Researcher: How does a nanobody cover exposed hydrophobic side chains without stranding the polar groups beside them? This site on a clan AA aspartic protease from the TACK group mixes both, across strands and nearby loops.

The target sequence is: MPVRVKVFIESILSNKRINTLALLNTGFTSEELDVHIPKNLAEKLSLWPPPQNSILEIMDTVGGNILSYVVPRSIRLKVVEDDRESKTLICNAVITLHEEEVLLSDAVIEELEIEILSPKTGYWRFKGEDKIRRSHI

The starting nanobody is: EVQLVESGGGLVQPGGSLTLSCAASGFTFSSYIMAWYRQAPGKKRELVAAILSVGRKAYMDSVKGRFTISRDNAKNSVYLQMNSLRAEDTAVYYCARFNRYDLTVDSWGQGTLVTVSS

This is the structural model for those sequences.
Amino acid sequence: MPVRVKVFIESILSNKRINTLALLNTGFTSEELDVHIPKNLAEKLSLWPPPQNSILEIMDTVGGNILSYVVPRSIRLKVVEDDRESKTLICNAVITLHEEEVLLSDAVIEELEIEILSPKTGYWRFKGEDKIRRSHI
Amino acid sequence: EVQLVESGGGLVQPGGSLTLSCAASGFTFSSYIMAWYRQAPGKKRELVAAILSVGRKAYMDSVKGRFTISRDNAKNSVYLQMNSLRAEDTAVYYCARFNRYDLTVDSWGQGTLVTVSS
């Protein structure tokens, strides 16, 4: 069972904001603070069409390598729960057109201090807390 | 009708060089992202290099510094210069055109075989 968490994302470039679900995807193995943003959400954040500082990259994914646009250090991201929020990270927006979900890289998951307890059952927690949380639908 | 015709494949020894060419027709070539993919026996087809209409380039990690993609919009052609070839570069190489509005391939060439062997 995939683990989904609620996130708040704000574009540094446009100050536009969204609240959405993000998948904690262990197959997104970037060592950078990368967040995949689907094209439709990138449009809402005014990150599509990609700005002039974007970088064209070929990225490895579980399903193979793909072409992507990377807009460096373009978004603020935090996980939002009813009782607390994570710290806010400045992340790179990675825009592809094959994936329809927001995905957090392993580096983002680790920096947000999130522990995935059971990928099968969808349980997770913030590091150092006893409270166990469930994947959102 | 969109056509992509690859040429330049062949047998080469490790450390050698080859230049692949792709002649394109049937569309406004200068407006499209063009790419080279490769497929080794028993493996999935993988993106090797891509070049934007404005000439910006991207490479997969294992070929960076060895391969160079280029285009000539006046000749409707895209090229892949392959240097310092290794056995693991052995594959059928495909020219590809990306869809103008997304990052998916909408047209493929027939492929050209590159064999790197002693």

Modeller: Burying nonpolar surface generally pays when the shapes fit and buried polar groups find partners. All structures and binding changes here are computed predictions, not observations. Numbering runs sequentially along each chain, not by an antibody scheme. Each variant is compared with the parent sequence, the best design so far.

Researcher: Do the binder swaps V54D and K57R hurt or help predicted binding?

Modeller: They help, and both are carried forward. In CDR2, neither valine nor aspartate at 54 keeps a target contact, while lysine and arginine at 57 both just graze target L56. The contacts don't explain the gain.

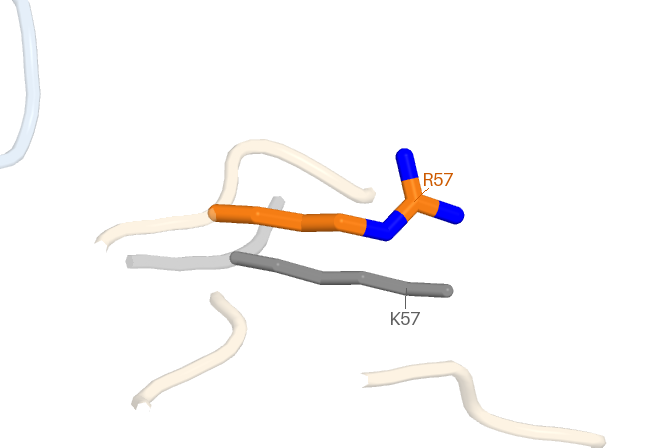
K57R has no target residue near enough to draw; close-ups show old side chains in gray, new ones in orange and target residues in blue. Each close-up shows one of several predicted models, with close polar atoms joined by dashes; the text counts only contacts that most of the models share.

Researcher: Is the variant with L52F and R57N a stronger binder?

Modeller: No, it's predicted to be weaker, so the parent sequence stays. In CDR2, L52 rests against target L56 and Y69; phenylalanine keeps L56 but trades Y69 for P50. Position 57 still only brushes target L56. The ring may fit less well than leucine, though neither swap is isolated.

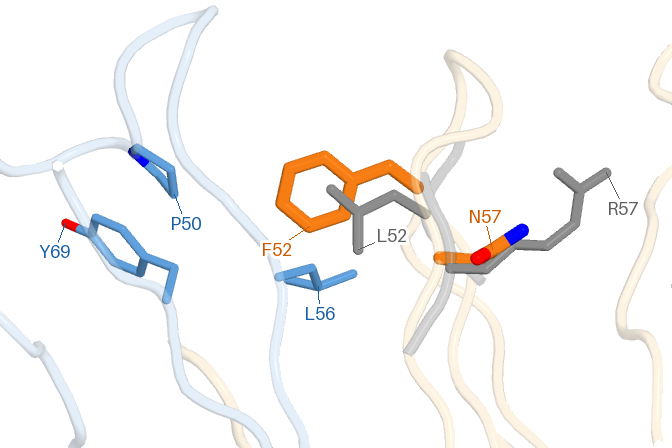
L52F and R57N, with target P50, L56 and Y69.

Researcher: Is the variant with R100P and D102E predicted to bind more strongly?

Modeller: Yes, it appears to, and both CDR3 swaps are kept. R100 has no stable partner, whereas proline skims target W48. E102 touches target L97 less than D102 does, and binder L103 leaves target L67. Contacts alone don't explain this; proline might help by restricting the loop's motion.

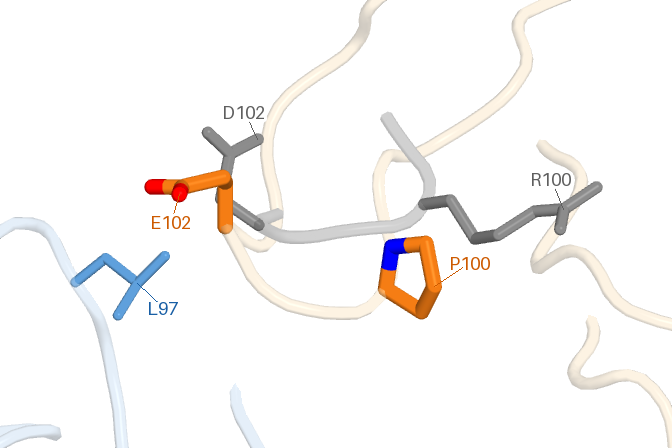
R100P and D102E, with target L97.

Researcher: I need a binder at least as good as the parent sequence. Does the variant with A50Q and A58M clear that bar?

Modeller: No, it's predicted to fall far short. In the parent sequence's CDR2, A50 lies against target L67, and A58 against target L56, E57 and I58. The variant cannot be placed reliably, so its contacts are unknown. Longer side chains may crowd these strands.

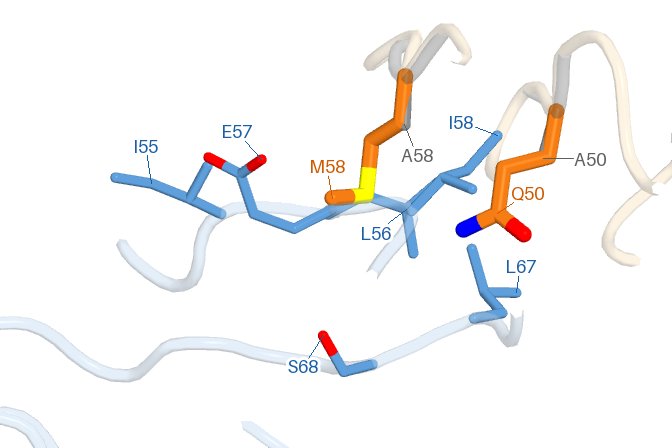
A50Q and A58M laid onto the parent sequence's pose, with target L56, E57, I58 and L67.

Researcher: Is binding gained or reduced with A58N and T104S?

Modeller: Greatly reduced, by prediction, with no trustworthy bound arrangement. T104 in CDR3 has no lasting target contact to lose, so suspicion falls on putting a larger, polar asparagine where A58 meets target L56, E57 and I58.

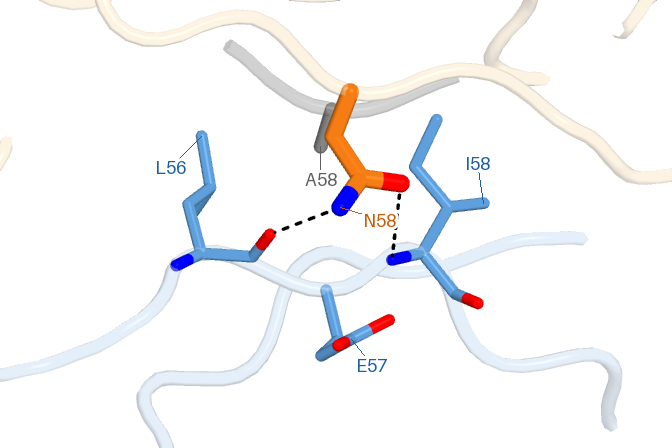
A58N, with target L56, E57 and I58.

Researcher: Do R56K and A58I hurt or help?

Modeller: They hurt predicted binding. R56 in CDR2 hydrogen-bonds to target S54 and the backbones of Q52 and S54; lysine merely grazes target I55 and L56. It keeps the charge but lacks arginine's broad array of donors, which may matter. Isoleucine at 58 keeps target L56 and I58 but loses E57, and binder I33 loses target L67.

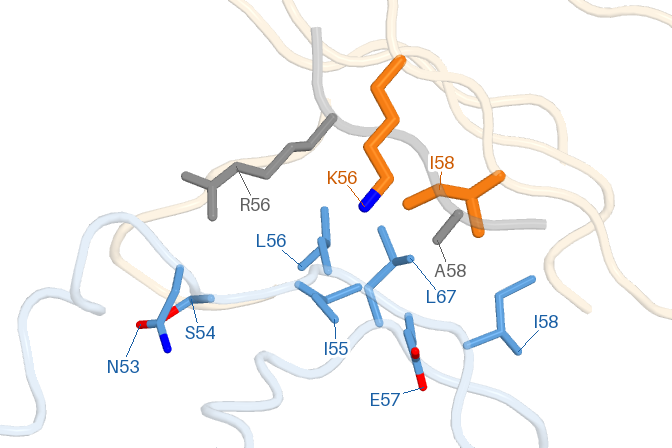
R56K and A58I, with target S54, I55, L56, E57, I58 and L67.

Researcher: Is the variant with R56N and Y101D a stronger binder?

Modeller: No, it's modelled as weaker. The shorter asparagine loses arginine's hydrogen bonds and only skims target S54 and L56. In CDR3, position 101 exchanges light contact with target K39, W48 and L97 for a backbone hydrogen bond with K39, apparently too little compensation.

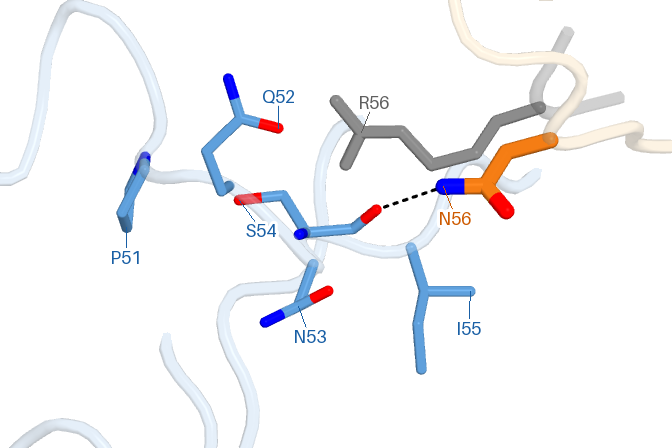
R56N, with target P51, Q52, N53, S54 and I55.

Researcher: Is the F98M variant predicted to bind more strongly?

Modeller: Yes, it appears stronger and becomes the parent sequence. Both side chains at this CDR3 position press against target L67, but with methionine, binder L103 regains contact with L67 too. A flexible chain may accommodate that leucine better than a rigid ring.

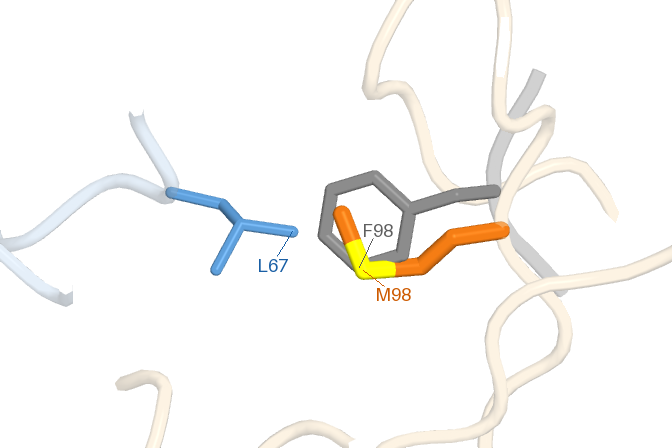
F98M, with target L67.

Researcher: Does the variant with Y59Q and Y101F at least equal the parent sequence?

Modeller: Yes, it roughly matches it in predicted binding, but isn't adopted. Position 59 in CDR2 still brushes target I58, and 101 still brushes target K39, W48 and L97. Neither tyrosine hydroxyl seems important in this setting.

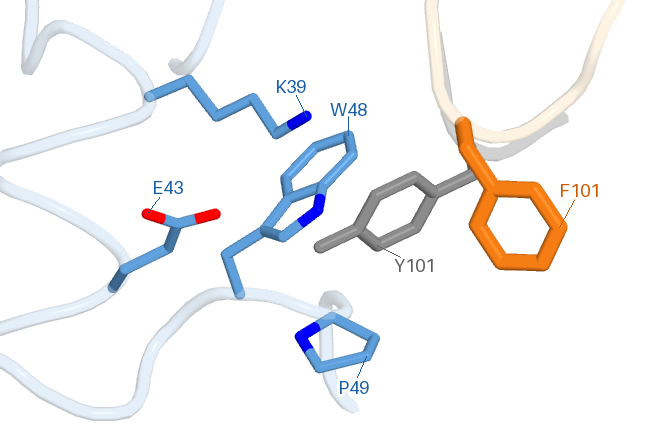
Y101F, with target K39, E43, W48 and P49.

Researcher: Is binding gained or reduced with L52V and R56H?

Modeller: Reduced, in the prediction. Valine preserves leucine's contact with target L56. Histidine only lightly meets target Q52, S54 and L56, giving up arginine's hydrogen bonds to S54. That loss is the likelier cause, given the other replacements at 56.

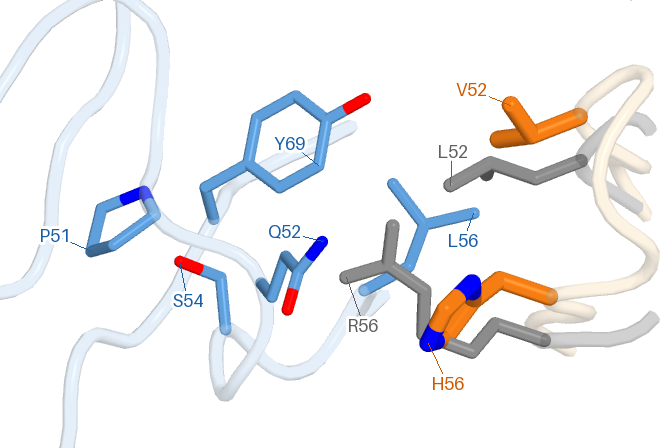
L52V and R56H, with target Q52, S54, L56 and Y69.

Researcher: Do S31D, I33L, R57N and T104V together hurt or help?

Modeller: They help computed binding, and all enter the parent sequence. In CDR1, L33 keeps isoleucine's contact with target L67 and adds L56. Positions 31 and 104 still lack stable partners, and 57 still grazes target L56. Binder Y101 now leans on target P50, and binder D61 no longer sits near target D60. Better packing and less charge repulsion are plausible reasons, but no single swap can take the credit.

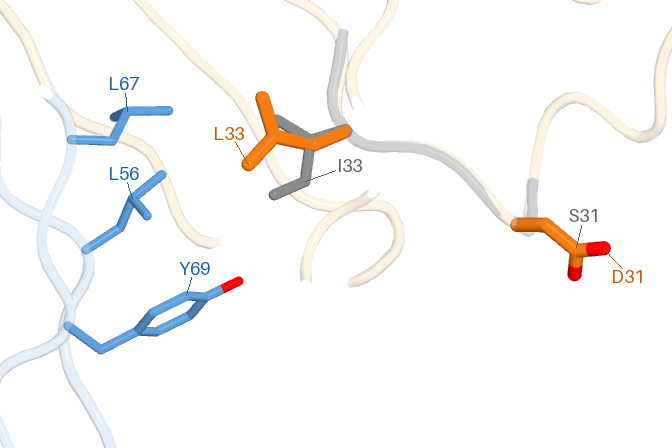
I33L and S31D, with target L56, L67 and Y69.

Researcher: Is the M98W variant a stronger binder?

Modeller: No, it's expected to be weaker, so methionine stays. Tryptophan still meets target L67, and binder L103 gains target W48. However, binder L47, A50 and Y101 lose their packing against target I66, L67 and P50, respectively. The bulky ring seems to unsettle the wider interface.

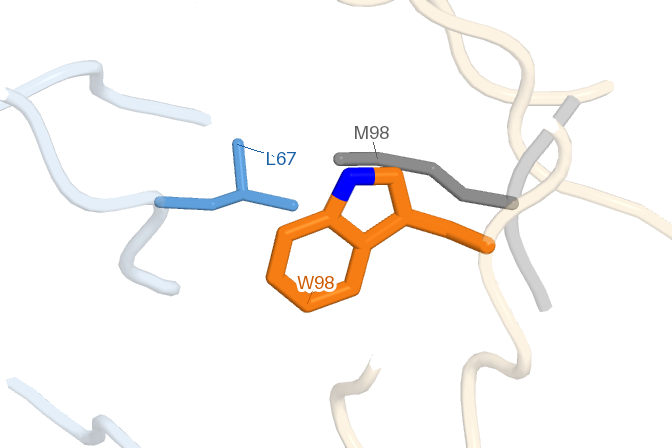
M98W, with target L67.

Researcher: Is the variant with N57R, M98F, P100Q and L103D predicted to bind more strongly?

Modeller: No, it appears far weaker. L103 covers target L67, Y69 and L97, whereas aspartate meets L97 and H98. Glutamine at 100 replaces proline's backbone hydrogen bond to target Y69 with a bond of its own, while 57 and 98 keep their contacts. Binder R56 gains a bond to target Q52's backbone, but binder A50 loses target L67, and Y101 loses target W48 and P50. A charge on a hydrophobic patch is probably costly, though the other swaps may contribute.

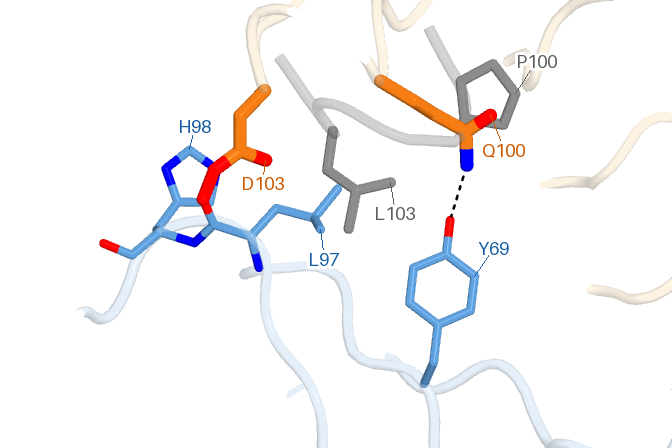
L103D and P100Q, with the old binder laid onto the new pose beside target Y69, L97 and H98.

Researcher: Is the variant with A58W and Y101M at least as good as the parent sequence?

Modeller: No, its predicted binding falls far below. Tryptophan keeps alanine's partners and adds target L67, yet binder L33 loses that leucine. Framework L47 also loses target I58 and its backbone hydrogen bond to target N65. Methionine at 101 retains target W48 and P49 but not P50. Bulk at 58 may push its neighbours off the target.

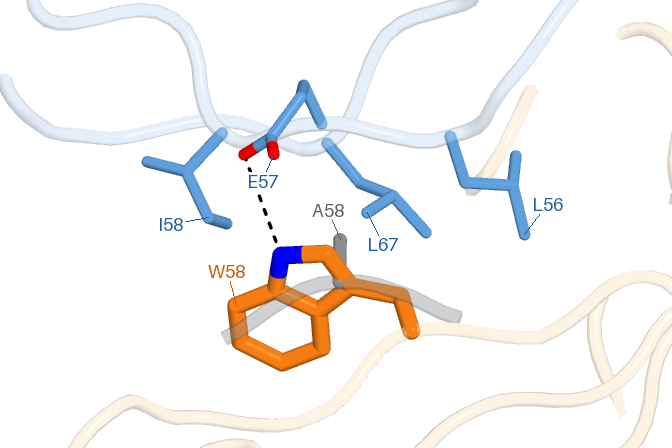
A58W, with target L56, E57, I58 and L67.

Researcher: Is binding gained or reduced with L103F?

Modeller: Neither; it's predicted to be about unchanged, and leucine stays. Phenylalanine keeps target L67, Y69 and L97 and adds L56 and S68, while binder L47 loses target I66. The gains and loss may cancel.

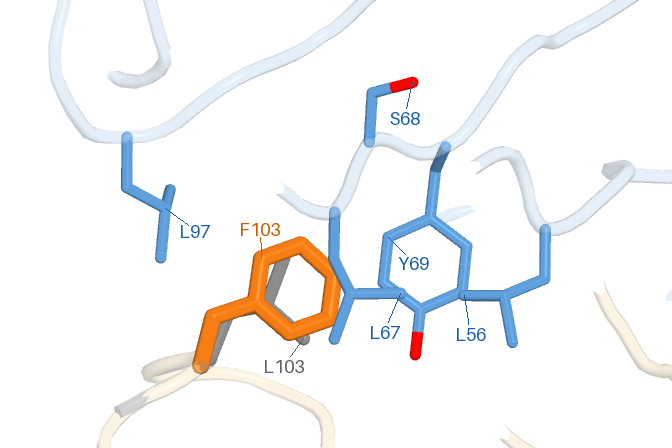
L103F, with target L56, L67, S68, Y69 and L97.

Researcher: Which design comes out best overall?

Modeller: The one carrying S31D, I33L, V54D, K57N, F98M, R100P, D102E and T104V. It's predicted to bind far better than the start, with a confidently modelled interface.

Its sequence is: EVQLVESGGGLVQPGGSLTLSCAASGFTFSDYLMAWYRQAPGKKRELVAAILSDGRNAYMDSVKGRFTISRDNAKNSVYLQMNSLRAEDTAVYYCARMNPYELVVDSWGQGTLVTVSS

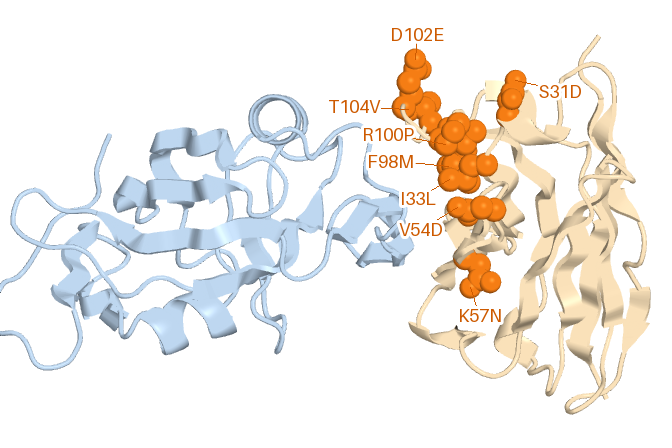
The whole final complex, with the target pale blue, the binder pale orange and side chains that differ from the start as orange spheres.

Researcher: What does this target want from a binder?

Modeller: The predictions favor well-fitted hydrophobic cover over target L56, I58, L67 and Y69, supplied by binder L33, L47, A50, L52, A58, M98 and L103. Single swaps give the clearest lessons: methionine beats phenylalanine and tryptophan at 98, while 103 accepts leucine or phenylalanine.

Around that core, they favor arginine at 56 for hydrogen bonding to target S54. Binder L47 and P100 add backbone hydrogen bonds with target N65 and Y69, and binder Y101 lies against target W48, P49 and P50.

They argue against enlarging the binder's A58 and perhaps A50, replacing R56 or possibly L52, and putting aspartate at 103, although these warnings all come from combined swaps. Above all, avoid bulk that wins a local contact at the expense of the surrounding fit.